# Shaping an antibody Fv against a DUF427 domain-containing protein

The target was a DUF427 domain-containing protein, or possibly one domain of it: MKAIWNNQIVAESANTIIIENNHYFPPESINPTYFKDSDTTSTCHWKGTANYKTIVVDGVANEDAAWYYANPSALAKGIAGYYAFWKGVKIES

The starting binder was an antibody Fv with heavy and light variable domains: VH: QVQLVQSGAEVKKPGASVKVSCKASGYLFTSYTMHWVRQAPGQGLEWMGYIVPIFDGAKYNEKFRGKATMTSDTSASTAYMELSSLRSDDTAVYYCARESSRSHGFQYWGQGTTVTVSS VL: DIVMTQSPSTLSASVGDRVTITCKASQDIDDNLAWYQQKPGKAPKLLISDASSLASGVPSRFSGSGSGTEFTLTISSLQPDDFATYFCQQSHDDGFTFGQGTKLEIK

The site comprised target strand residues I17, I18 and I19 and loop residues E20, N21, H45, W46, L75, A76, G78 and I79, a mixture of hydrophobic and polar chemistry. Binder residues are marked heavy or light, and numbering runs sequentially along each chain. All structures and binding effects here were computed, not measured.

Each mutant was built on the incumbent, the best design so far. The first incumbent, the starting Fv, had no reliably predicted position on the target.

## 1. Heavy G57Y

As long as heavy G57Y was included, the binder was expected to underperform the incumbent. The substitution replaced a flexible CDR-H2 glycine with a large aromatic residue. Neither design could be placed reliably, so contacts could not explain the decline, and glycine stayed.

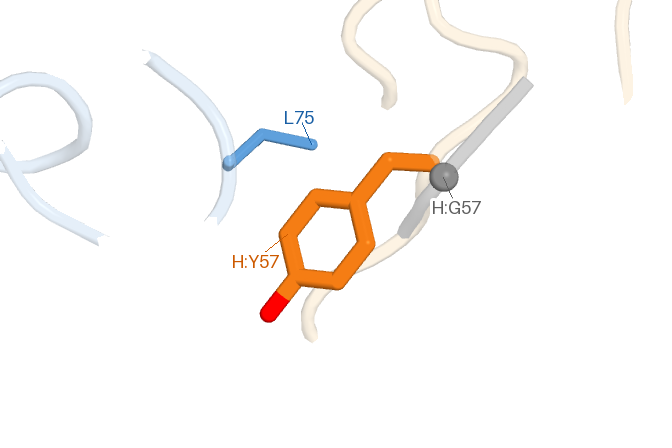
Heavy G57Y near target L75, with the old binder laid onto the new pose (old side chain gray, new orange, target blue). Only one of the repeated predictions is pictured each time, with dashes for its possible hydrogen bonds; the discussion ignores those that don't recur across predictions.

## 2. Heavy G57F and H104Y

After heavy G57F and H104Y, the binder was predicted to bind more loosely. This mutant added a ring to CDR-H2 and enlarged one in CDR-H3. Its placement remained uncertain, neither substitution could be blamed individually, and both were dropped.

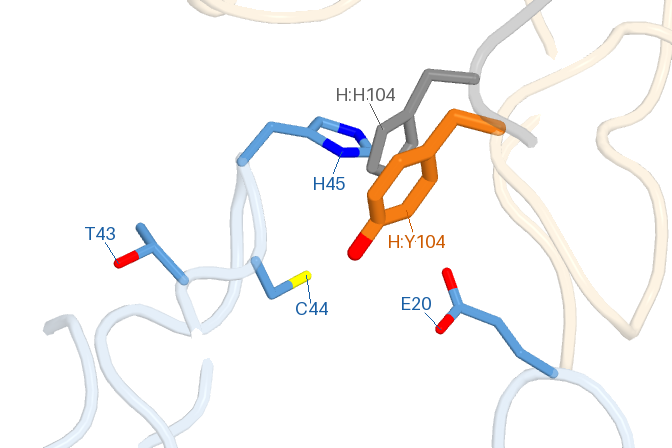
Heavy H104Y with target E20, T43, C44 and H45.

## 3. Heavy P53I and A58M

Heavy P53I with A58M was worth a look, because the pair improved predicted binding. The Fv now had a credible pose, yet heavy I53 made no consistent target contact and heavy M58 only grazed target L75.

The benefit may therefore have been indirect. Proline restricts the backbone, and removing it might have let CDR-H2 present neighboring residues better, although the substitutions were not tested separately. This mutant became the incumbent.

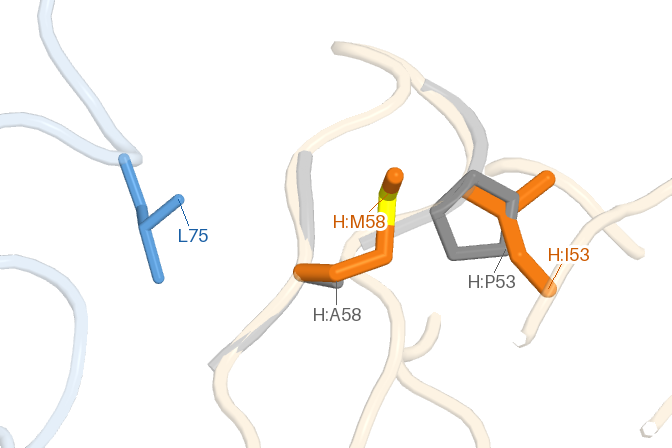
Heavy A58M and P53I with target L75.

## 4. Heavy Y32N, T33W and G57E

With heavy Y32N, T33W and G57E included, the binder was expected to fall far behind the incumbent. In CDR-H1, heavy Y32 had rested against target E20 and heavy T33 against target W46, while heavy G57 in CDR-H2 had skimmed target L75.

The mutant lost its defined pose and was discarded. Removing a ring, crowding the target tryptophan or putting a charge near leucine could each have contributed.

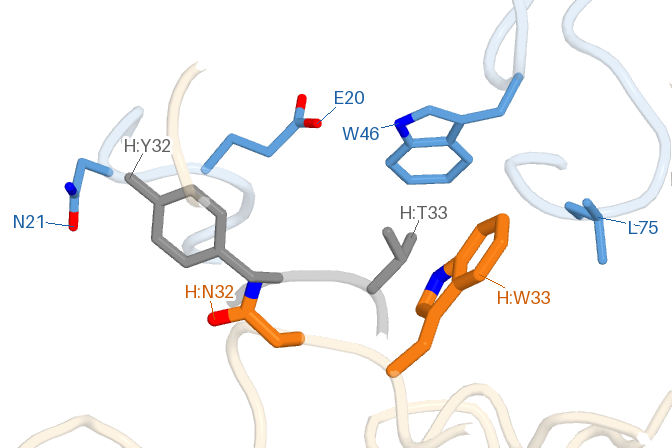
Heavy T33W and Y32N with target E20, N21, W46 and L75.

## 5. Heavy V52F, I54Y and K59V

After heavy V52F, I54Y and K59V, modelled binding was much weaker. Heavy V52 had nestled against target W46 and L75, and heavy I54 against target I19, whereas heavy K59 had scarcely reached target L75.

No dependable pose remained. Aromatic rings may have been too bulky where branched aliphatic side chains had fitted, though the lysine replacement could also have mattered. The incumbent stood.

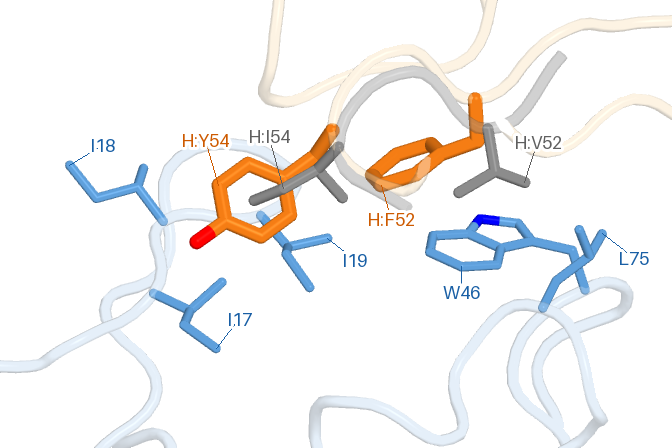
Heavy V52F and I54Y with target I17, I18, I19, W46 and L75.

## 6. Heavy I54P and F55E

Heavy I54P with F55E deserved attention, because the pair severely impaired predicted binding. Both original residues had contacted target I19, and heavy F55 had also covered target A76, G78 and I79.

The mutant could not be positioned with confidence and was dropped. Glutamate probably suited this nonpolar patch poorly, since burying a charge strips away its water, and proline may have distorted the loop.

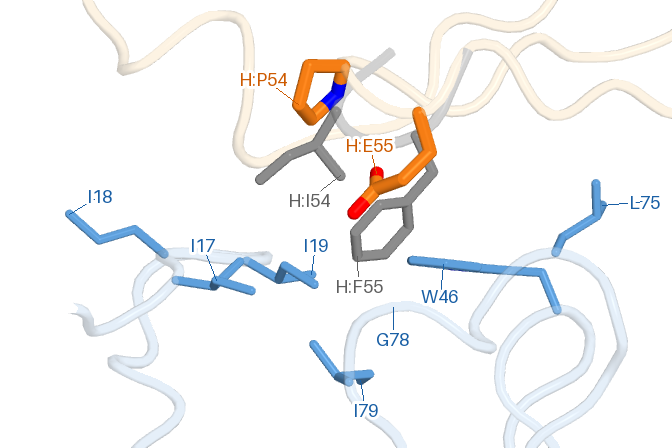
Heavy F55E and I54P, laid onto the earlier design's pose, with target I17, I18, I19, W46, L75, G78 and I79.

## 7. Heavy Y32F, T33L and M58T

As long as heavy Y32F, T33L and M58T were included, the binder was expected to outbind the incumbent by a wide margin. Heavy F32 lay against target E20 and N21, where tyrosine had met only E20. Heavy L33 kept the contact with target W46, and heavy T58, like methionine, merely brushed target L75. Heavy F55 lost its contact with target W46.

Leucine plausibly offered the target's indole ring a better hydrophobic partner than threonine, and losing the tyrosine hydroxyl may have let the heavy F32 ring settle differently. The credit belonged to the group, and all three entered the new incumbent.

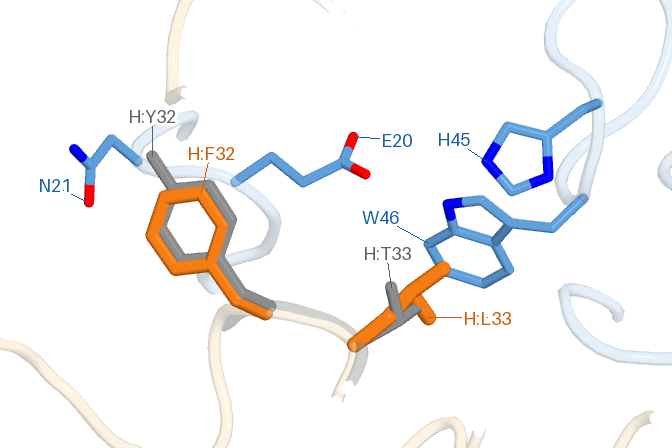
Heavy Y32F and T33L with target E20, N21, H45 and W46.

## 8. Light S91N

After light S91N, the binder was predicted to bind about as before. The CDR-L3 serine had only grazed target H45, and asparagine made no lasting contact. Heavy S31 also stopped packing against target I18. Neither loss appeared costly, but without a gain the substitution was not kept.

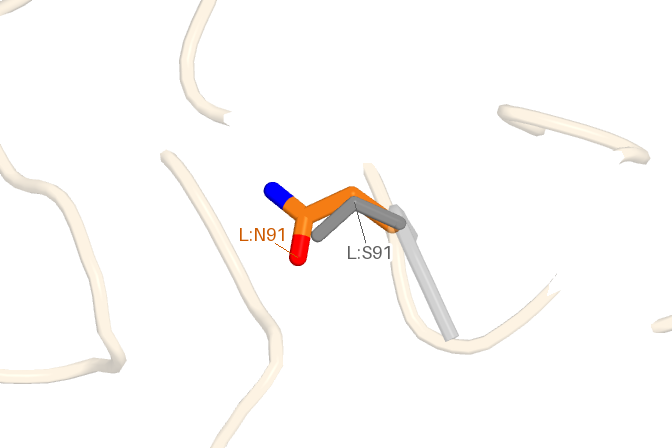
Light S91N, with no target residue close enough to draw.

## 9. Heavy L33K and I54V

Heavy L33K with I54V merited a look, because the pair sharply reduced computed binding. Heavy K33 still lay against target W46 and added a salt bridge to target E20. Heavy V54 retained the contact with target I19, and heavy F55 gained one with target I17. However, heavy Y50 lost its packing against target W46, and heavy E99 its hydrogen bond to target H45.

The salt bridge apparently could not repay those losses, or the possible cost of partly burying lysine. The shorter valine may also have contributed, and neither substitution was retained.

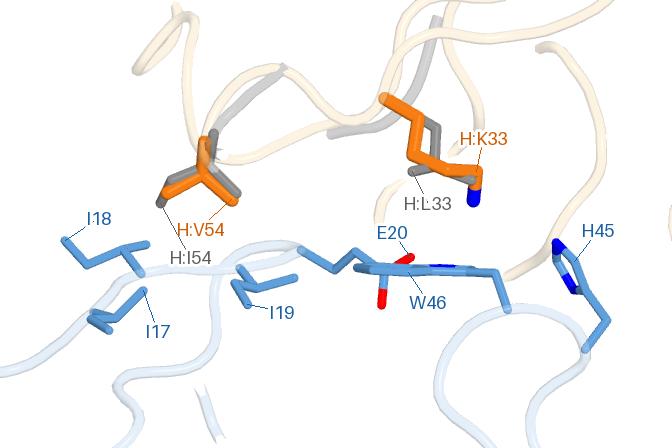
Heavy L33K and I54V with target I17, I18, I19, E20, H45 and W46.

## 10. Heavy S101A

With heavy S101A in place, the binder was expected to track the incumbent closely. Serine and alanine at this CDR-H3 position both made only glancing contact with target E20 and N21, suggesting that the hydroxyl contributed little. Serine stayed.

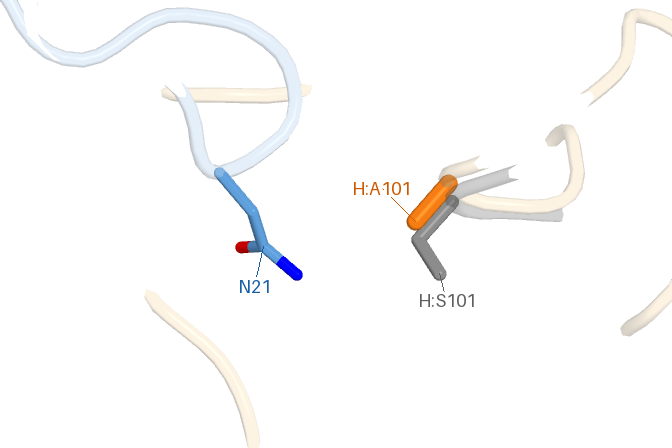
Heavy S101A beside target N21.

## 11. Heavy S31M and E99Y

After heavy S31M and E99Y, predicted binding was far looser. Heavy M31 preserved serine's contact with target I18 and its backbone hydrogen bond with target E20, and also reached target N21. Heavy Y99 removed a negative charge near target E20, but only packed against target H45, to which glutamate had hydrogen-bonded.

Elsewhere, heavy L28 parted from target I18 and heavy H104 from target H45. The lost hydrogen bond and added bulk may have outweighed any relief of charge repulsion. The mutant was set aside.

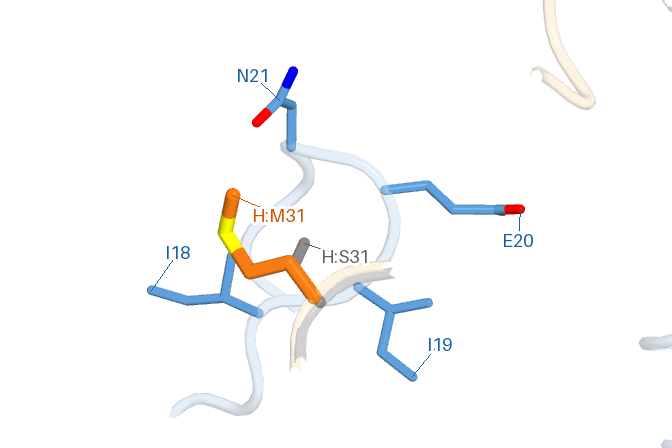
Heavy S31M with target I18, I19, E20 and N21.

## 12. Heavy L33P, I53P and I54V

The combination of heavy L33P, I53P and I54V was instructive, because it greatly weakened modelled binding. Heavy P33 still met target W46, and heavy position 53 remained without a stable contact. Heavy V54 gave up target I19 and only skimmed target I17. Heavy V52 lost target L75, while heavy F55 regained target W46.

The prolines may have reshaped their loops, consistent with the earlier gain when heavy P53 was replaced, but no single cause was isolated. The incumbent was unchanged.

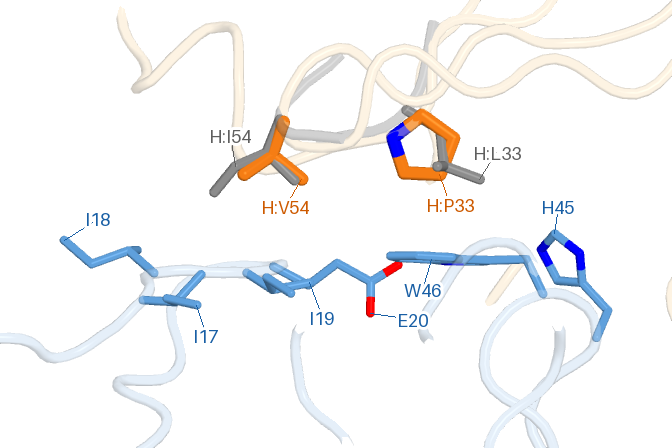
Heavy L33P and I54V with target I17, I18, I19, E20, H45 and W46.

## 13. Heavy G57Y and light F96N

As long as it carried heavy G57Y and light F96N, the binder was expected to trail the incumbent badly. Heavy Y57 lay against target A74 and L75, where glycine had hardly reached the leucine. Light F96 had packed against target H45, but asparagine only grazed it. Heavy Y50 also lost target H45, and heavy V52 lost target L75.

The new tyrosine contacts apparently did not make up for thinner packing around the target histidine. Heavy G57Y had also been unfavorable alone, so both substitutions may have hurt. Neither was kept.

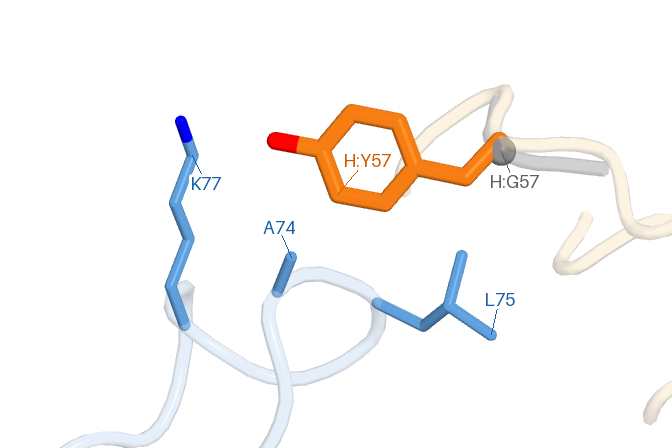
Heavy G57Y with target A74, L75 and K77.

## 14. Heavy F55V

After heavy F55V, the binder was predicted to bind much more loosely. Phenylalanine had spanned target I19, A76, G78 and I79, whereas valine just brushed target L75. Heavy Y50 also lost target L75, and heavy I54 lost target I19.

This single substitution isolated the position's importance. Since valine is also hydrophobic, the patch probably needed the ring's reach and broad face. Phenylalanine stayed.

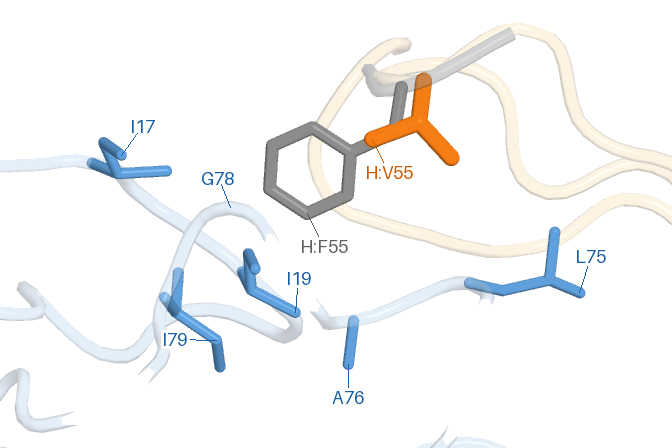
Heavy F55V with target I17, I19, L75, A76, G78 and I79.

## 15. Light S91G

Light S91G was worth examining, because it strengthened predicted binding. Glycine, like serine, made only marginal contact with target H45, and heavy H104 stopped packing against that histidine. The contacts did not explain the gain, although glycine might have relieved crowding or backbone strain in CDR-L3. This mutant became the incumbent.

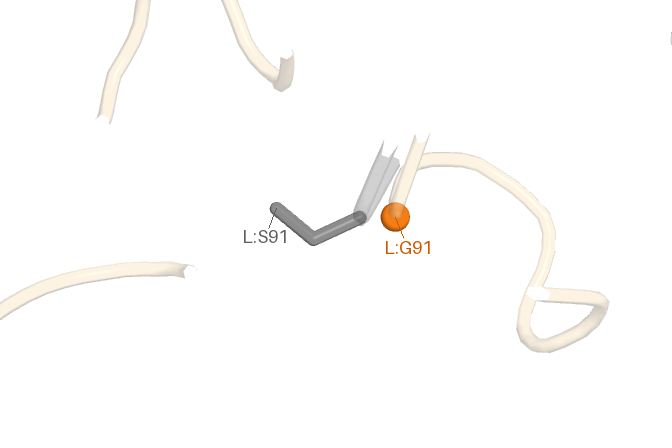
Light S91G, with no target residue near enough to show.

## 16. Heavy S31W and light D94L

With heavy S31W and light D94L included, the binder was expected to fall well short of the incumbent. Heavy W31 packed against target I18 and N21 and kept the backbone-to-backbone hydrogen bond with target E20, but lacked serine's additional bonds to the backbone of target E20 and N21. Light D94 had packed against and hydrogen-bonded to target H45, whereas leucine made no persistent contact. Heavy L28 also lost target I18.

The large decline plausibly reflected the exchange of well-placed polar groups for hydrophobic bulk. Both substitutions were dropped.

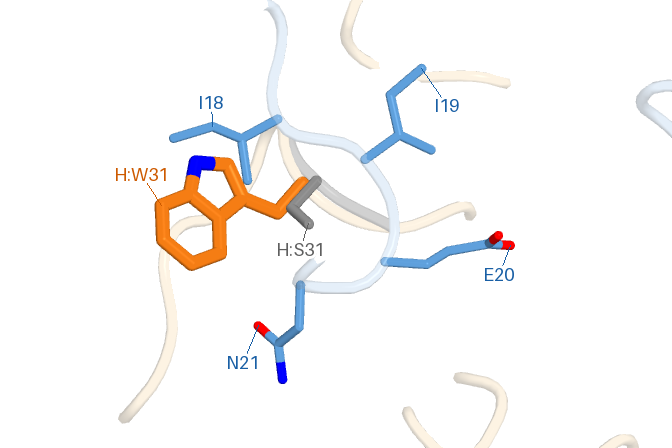
Heavy S31W with target I18, I19, E20 and N21.

## 17. Light S53T

After light S53T, computed binding was essentially unchanged. Neither serine nor threonine at this CDR-L2 position engaged the target consistently, so the added methyl group probably had little to act on. The incumbent remained.

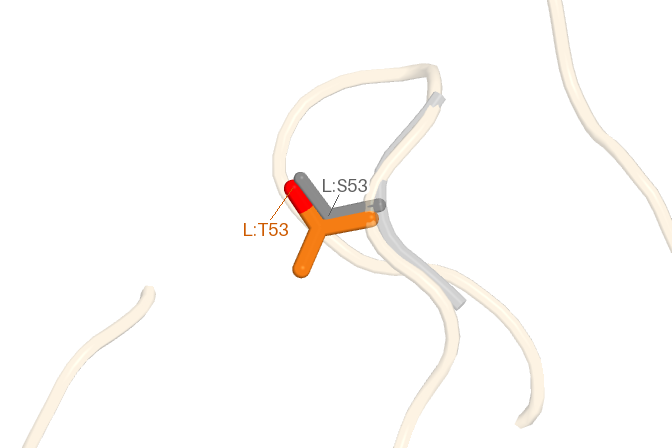
Light S53T, with no target residue within drawing range.

## The resulting design

The best design overall was mutant 15: VH: QVQLVQSGAEVKKPGASVKVSCKASGYLFTSFLMHWVRQAPGQGLEWMGYIVIIFDGTKYNEKFRGKATMTSDTSASTAYMELSSLRSDDTAVYYCARESSRSHGFQYWGQGTTVTVSS VL: DIVMTQSPSTLSASVGDRVTITCKASQDIDDNLAWYQQKPGKAPKLLISDASSLASGVPSRFSGSGSGTEFTLTISSLQPDDFATYFCQQGHDDGFTFGQGTKLEIK

It differed from the start by heavy Y32F, T33L, P53I and A58T and light S91G. It was predicted to bind far better than the starting Fv, through a confidently modelled interface.

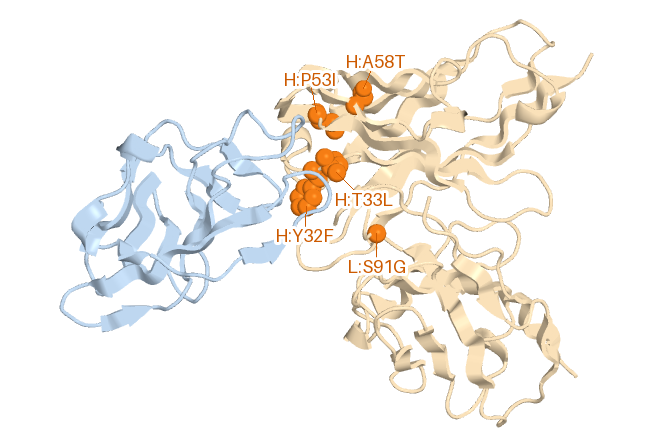
The whole final complex, with the target pale blue, the binder pale orange and side chains that differ from the start as orange spheres.

## What this target wanted from a binder

The predictions favored closely fitted hydrophobic side chains on the heavy chain. The clearest case was the ring of heavy F55 over target I19, A76, G78 and I79. Aliphatic heavy L28, L33, V52 and I54 together covered target I18, I19, W46 and L75. Aromatic heavy Y50 spanned target H45, W46 and L75, and heavy F32 lay against target E20 and N21.

They also favored specific polar partners, although that evidence came from combined substitutions: small heavy S31 bonding to the backbone of target E20 and N21, and heavy E99 and light D94 bonding to target H45, supported by the ring of light F96. At the margins, glycine was preferred at heavy 57 and light 91.

The predictions argued against shrinking heavy F55 or putting an aromatic residue at heavy 57. With less certainty about individual causes, they disfavored charges or prolines in the hydrophobic cluster, large rings at heavy 33, 52 and 54, and trading hydrogen bonds for bulk.